# Side-chain preferences of a minibinder for an ArsR-type target

The target is a bacterial HTH arsR-type domain-containing protein.

Target sequence: MARAVKKAQADKPAKTPKPRAKAQSAQVPAAELDRLIHDRVRLGILSALAADANLSFSELKKVLKVTDGNLSVHARKLEDAGYVECRKRFEGRTPRTEYALTPKGRKALQQYVSHMEAIISHVKGG

Starting binder sequence: MSEEEKRKALRRALVKTMLEFAALYNKFFIGGEITGEYIDELERLLNAIKAMMEERERGARERAQ

Predicted starting complex, target first:
Amino acid sequence: MARAVKKAQADKPAKTPKPRAKAQSAQVPAAELDRLIHDRVRLGILSALAADANLSFSELKKVLKVTDGNLSVHARKLEDAGYVECRKRFEGRTPRTEYALTPKGRKALQQYVSHMEAIISHVKGG
Amino acid sequence: MSEEEKRKALRRALVKTMLEFAALYNKFFIGGEITGEYIDELERLLNAIKAMMEERERGARERAQ
């Protein structure tokens, strides 16, 4: 003796979806740039290191045309944020301080560029 | 020419272009005068930055082999 069960009640789509306004923002999200990166000297440091595996203090100073103190202060800020790392090496008899971009720093610079792209697209009515 | 010279050229170009972008960006947002000329120039600089970073990324993949 078998009884067939025929309880087939489909759930009715009773959704009342609210219409949502798509991306009609009038505000430019311009203030979201990474302020640590958006600086002439620090951006210069990061850009130079993005193009090269590592650079000495002297090489960075030459490319950026800044004073020793100015470079040292800004490189320290990037090091403290974990965007660059600093190593002490010797080239023959000469001590040489070398800088390299960390994975965190590389990602932060890539995000900075992506943010610039988003800002430009927004302004153009994107 | 040498690989070192190519790397130095890319380094100089990326630094120069990135700093030009940032300076023009500041004029655009701080100076308060918004023109199509500024937007077109920002876009050109951005496209150059992206191309240089993509070229560097390709070089990094080759070293990772």

All structures and binding outcomes described here are computational predictions, and none has been measured.

## The target's H38 loop and C-terminal helix

Owing to the binder edit A22->Y, the complex is predicted to strengthen. Alanine on helix 1 only grazes target H38, L43 and Y112, whereas tyrosine lies against H38, D39, R40 and L43. The ring probably fills space that a methyl group leaves empty, outweighing some packing lost elsewhere. This mutant becomes the parent, the design on which further edits are made and against which they are judged.

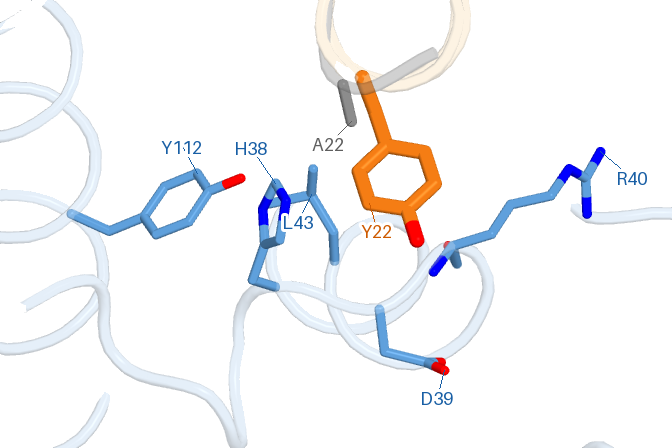
A22->Y beside target H38, D39, R40, L43 and Y112, with the old side chain gray, the new one orange and target residues blue. Throughout, dashed lines are the polar contacts of just the one model drawn; only those that persist from model to model count as bonds in the text.

The computed reading of L42->R is a probable large loss in affinity. Both side chains reach from helix 2 to target I120, so the contact survives but its chemistry changes. The likely cost is a charge placed against a hydrophobic surface, where it is poorly solvated. The parent keeps leucine.

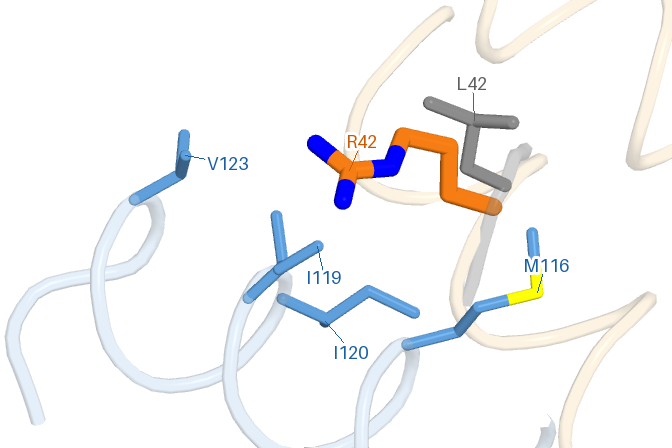
L42->R with target M116, I119, I120 and V123.

The predicted outcome of N26->I is an essentially unchanged complex. Asparagine on helix 1 hydrogen-bonds to target H38, which isoleucine merely brushes. Either the bond contributes little or new packing between binder I34 and target V123 offsets its loss. The edit is not kept.

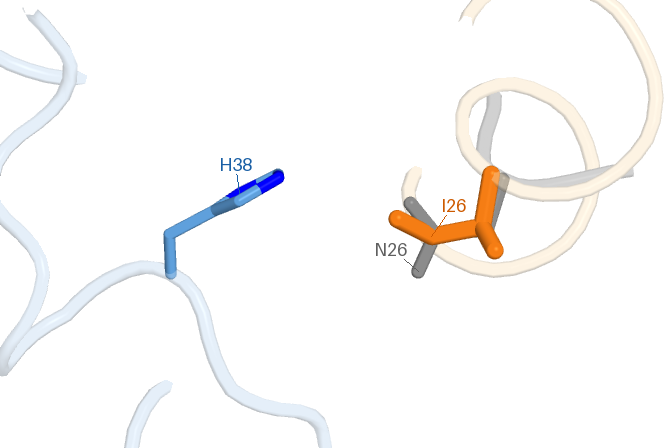
N26->I next to target H38.

With Y25->F + M53->R, the modelled complex weakens, and the parent stands. On helix 1, phenylalanine retains target L33 and H38 while exchanging M116 for A30 and I119. On helix 2, methionine rests against target L109, Q110 and V113, but arginine only skims the last two. Lost nonpolar packing at position 53 is a plausible cause, although this mutant alone cannot separate the edits.

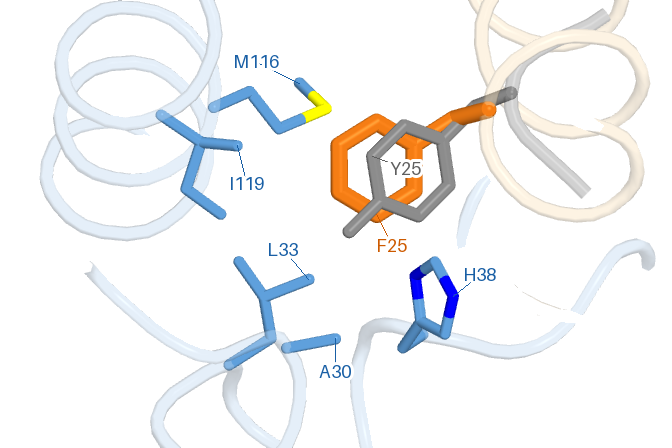
Y25->F among target A30, L33, H38, M116 and I119.

## The ends and flanks of the interface

R11->M + F28->V reads as a probable gain in predicted affinity. Both edits lie on helix 1. Arginine contacts target A48 and L55 and forms a salt bridge with D52, while methionine settles against A48, A51, D52 and V63, a largely nonpolar patch that may suit it better. Position 28 makes no lasting contact in either form, though neighbouring binder F29 gains target V123. Neither edit can be credited alone, and both pass into the new parent.

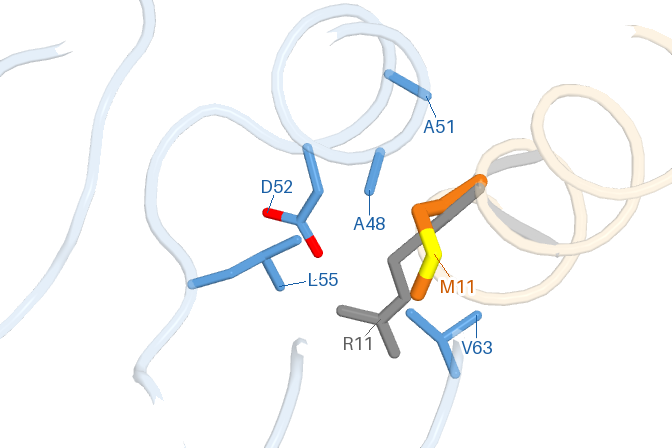
R11->M with target A48, A51, D52, L55 and V63.

As modelled, G36->P leaves the stability of the complex about the same. Neither residue engages the target steadily, and proline is often tolerated near the start of a helix, as here in helix 2. Glycine is retained.

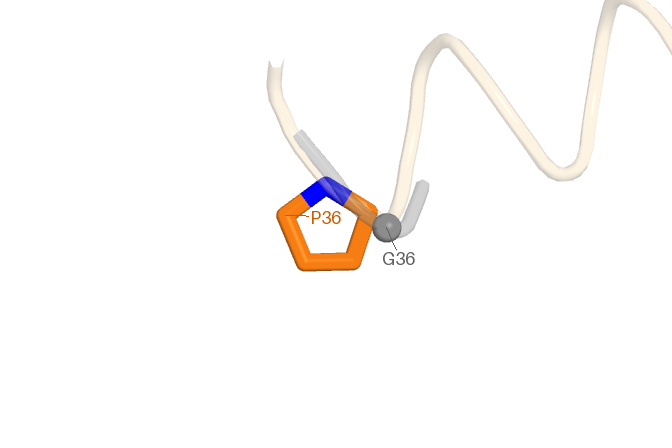
G36->P, with no target residue near enough to draw.

Following L19->F + I49->V, the complex is expected to hold much as before. On helix 1, phenylalanine keeps leucine's contact with target R40 and adds G44 and L64. On helix 2, valine, like isoleucine, scarcely reaches target V113. Binder M18 and Y25 lose target S47 and L33 respectively, so packing may simply be redistributed. Neither edit is carried forward.

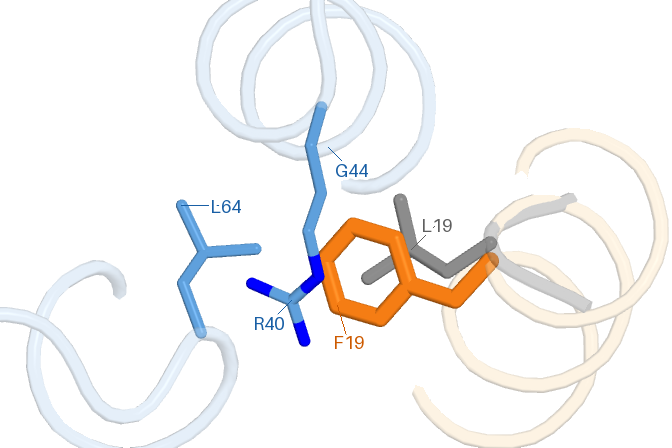
L19->F beside target R40, G44 and L64.

For E43->Q, the prediction suggests no real difference in affinity. This helix 2 position trades a salt bridge with target K124 for packing against I120. The ion pair therefore seems replaceable, as solvent-exposed ones often are. The parent is unchanged.

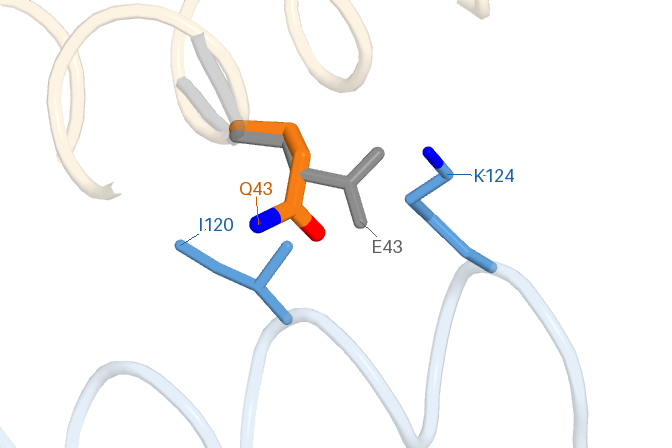
E43->Q with target I120 and K124.

The computed outcome of I49->F is a complex of similar stability. Where isoleucine hardly meets target V113, the ring extends from helix 2 to S47, L109 and V113. Binder M11, M18 and Y25 each give up some packing, however, which may cancel the benefit. Isoleucine stays.

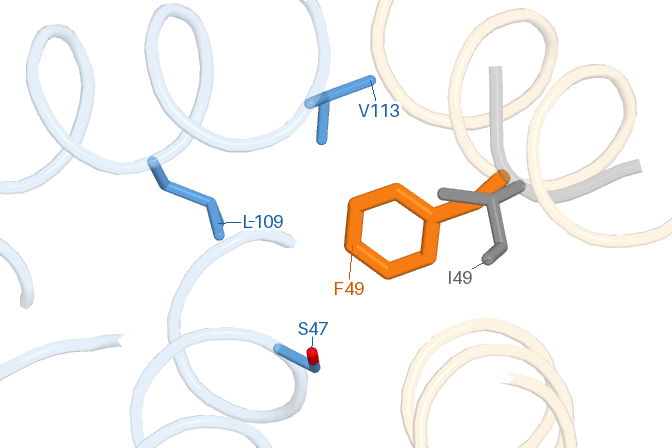
I49->F near target S47, L109 and V113.

## Around the target's L33 and D52 loops

With Y25->F alone, the predicted complex remains about as stable as the parent's, and the edit is set aside. Both rings contact target L33, H38, M116 and I119, so the hydroxyl appears dispensable. This points to M53->R as the likelier cause of the earlier paired loss, although the parent has changed since then.

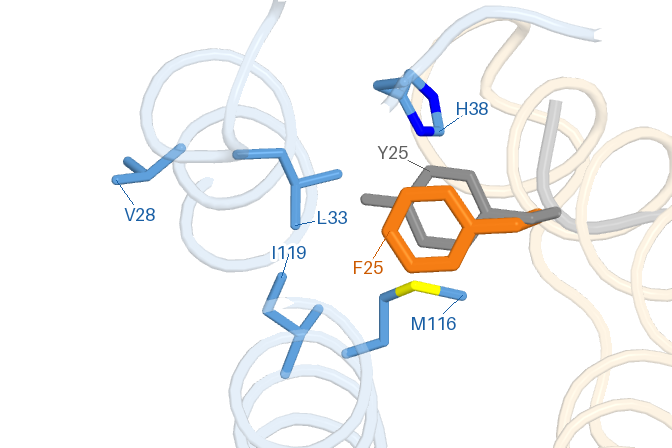
Y25->F with target V28, L33, H38, M116 and I119.

The modelled reading of R56->A is a probable gain in affinity. Arginine on helix 2 hydrogen-bonds to the backbone of target A50 and A51, but also sits near the positive charge of target R106. Alanine gives up those bonds and still rests on A51, while binder M53 gains contact with target V113. Relief of charge repulsion plausibly outweighs the lost bonds. This mutant becomes the parent.

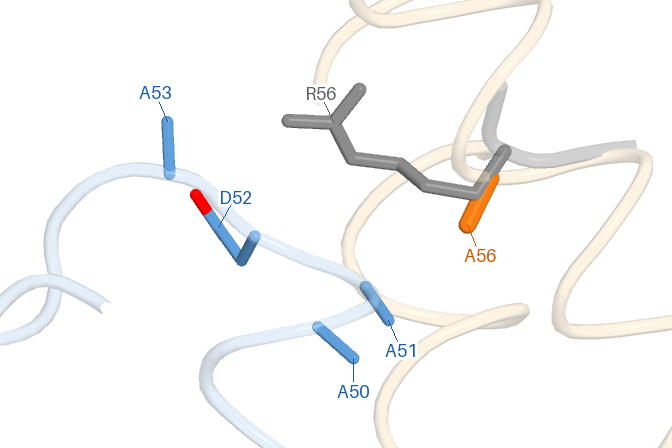
R56->A beside target A50, A51, D52 and A53.

In the prediction, Y25->A + E43->N leaves binding largely unaltered. Alanine abandons the ring's packing against target L33, H38, M116 and I119, keeping only a glancing contact with M116. Asparagine loses the salt bridge to target K124 and just reaches I120. Binder F29 gains target I120, and binder E57 pairs with target R106, but the contacts do not readily explain why so much loss is tolerated. The pair is not adopted.

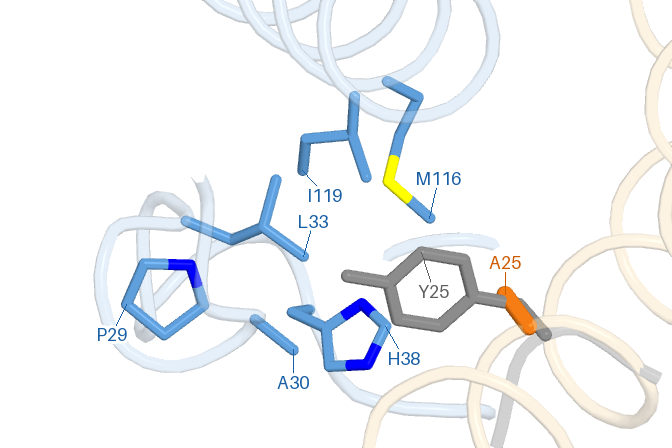
Y25->A among target P29, A30, L33, H38, M116 and I119.

## The helical faces and their periphery

After L46->Y, the complex is computed to hold as before. Leucine on helix 2 contacts target M116 and E117, and tyrosine adds V113 and I120. Binder F21, Y25 and K50 lose packing on that same target helix, suggesting that the ring competes with its neighbours for surface. Leucine remains.

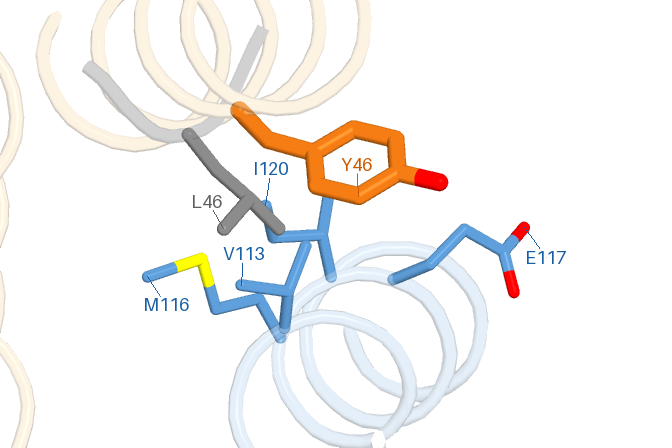
L46->Y with target V113, M116, E117 and I120.

I34->V probably makes no real difference to predicted affinity. The position lies in the loop joining the binder's helices, and neither side chain has a persistent target contact, so the slight shortening has little to disturb. The edit is dropped.

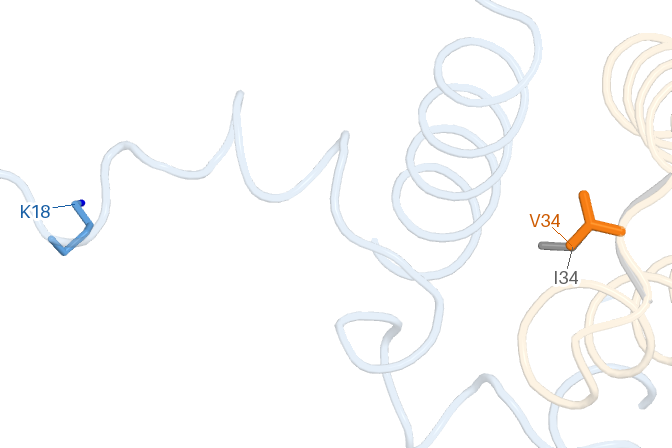
I34->V with target K18.

The expected outcome of V15->Y is a destabilized complex. Valine on helix 1 fits against target S47, A48 and V63. Tyrosine reaches V63 and L64 and hydrogen-bonds to the V63 backbone, but leaves S47 and A48, and the salt bridge from binder K8 to target E59 disappears. The ring is probably too large for the site, and the parent keeps valine.

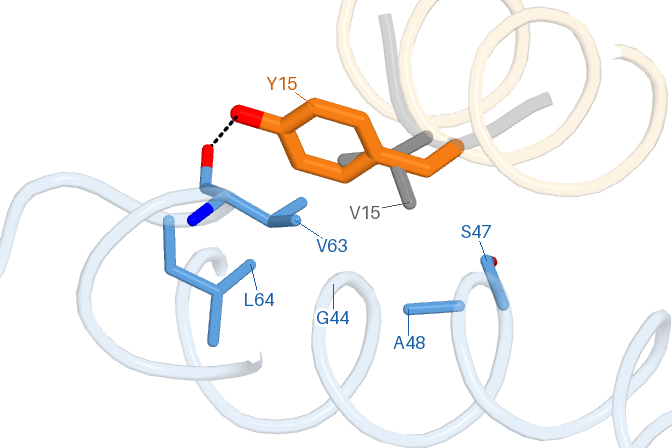
V15->Y near target G44, S47, A48, V63 and L64.

With E3->D, the modelled complex is about as stable as before. The edit preserves a negative charge at the start of helix 1, where neither residue holds a contact with the target. It is not retained.

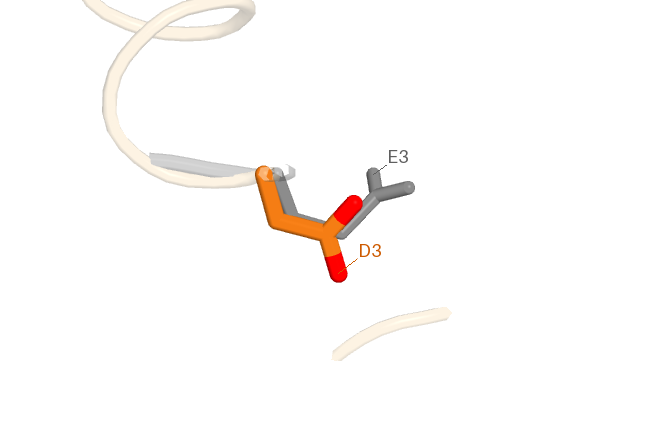
E3->D, with no target residue within drawing distance.

For L19->F alone, the computed reading is probably no real change in affinity. The ring again adds target G44 and L64 to leucine's contact with R40, and binder M18 again loses target S47. The recurrence supports an even exchange of packing, and the parent stands.

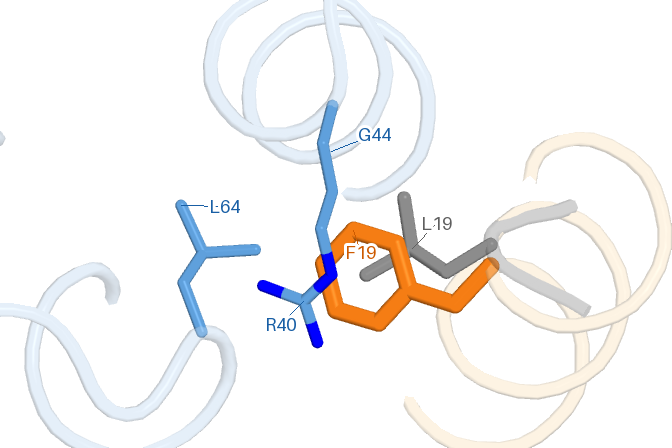
L19->F with target R40, G44 and L64.

## The interface as a whole

The best design carries R11->M + A22->Y + F28->V + R56->A. Its interface is modelled with confidence, and it is predicted to bind far better than the starting design.

Final binder sequence: MSEEEKRKALMRALVKTMLEFYALYNKVFIGGEITGEYIDELERLLNAIKAMMEEAERGARERAQ

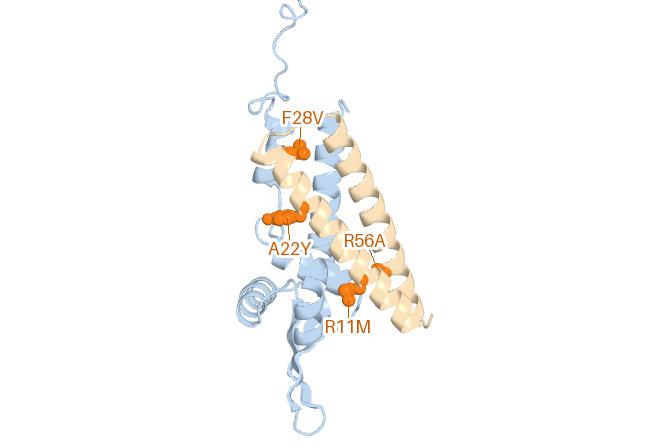
The final complex, with the target pale blue, the binder pale orange and side chains that differ from the start as orange spheres.

The predictions favor a largely hydrophobic binder face spanning both helices. On helix 1, they prefer a large ring such as Y22 against target H38, D39, R40 and L43, and a compact V15 against target S47, A48 and V63. Binder M11, near target A48 and A51, is favored in combination with V28. On helix 2, nonpolar L42 suits target I120, M53 probably suits target L109 and V113, and a small neutral residue is preferred at position 56. Binder M18, F21, F29 and I39 supply further packing, although they are not varied here.

The features to avoid are bulk at binder position 15 and arginine at 42, 56 and probably 53. Larger rings at 19, 46 and 49 add contacts without predicted benefit, while the polar interactions at 26 and 43 appear replaceable. Overall, the models favor filling vacant space without displacing neighbouring contacts, and keeping positive charge away from the target's hydrophobic patches and from its R106.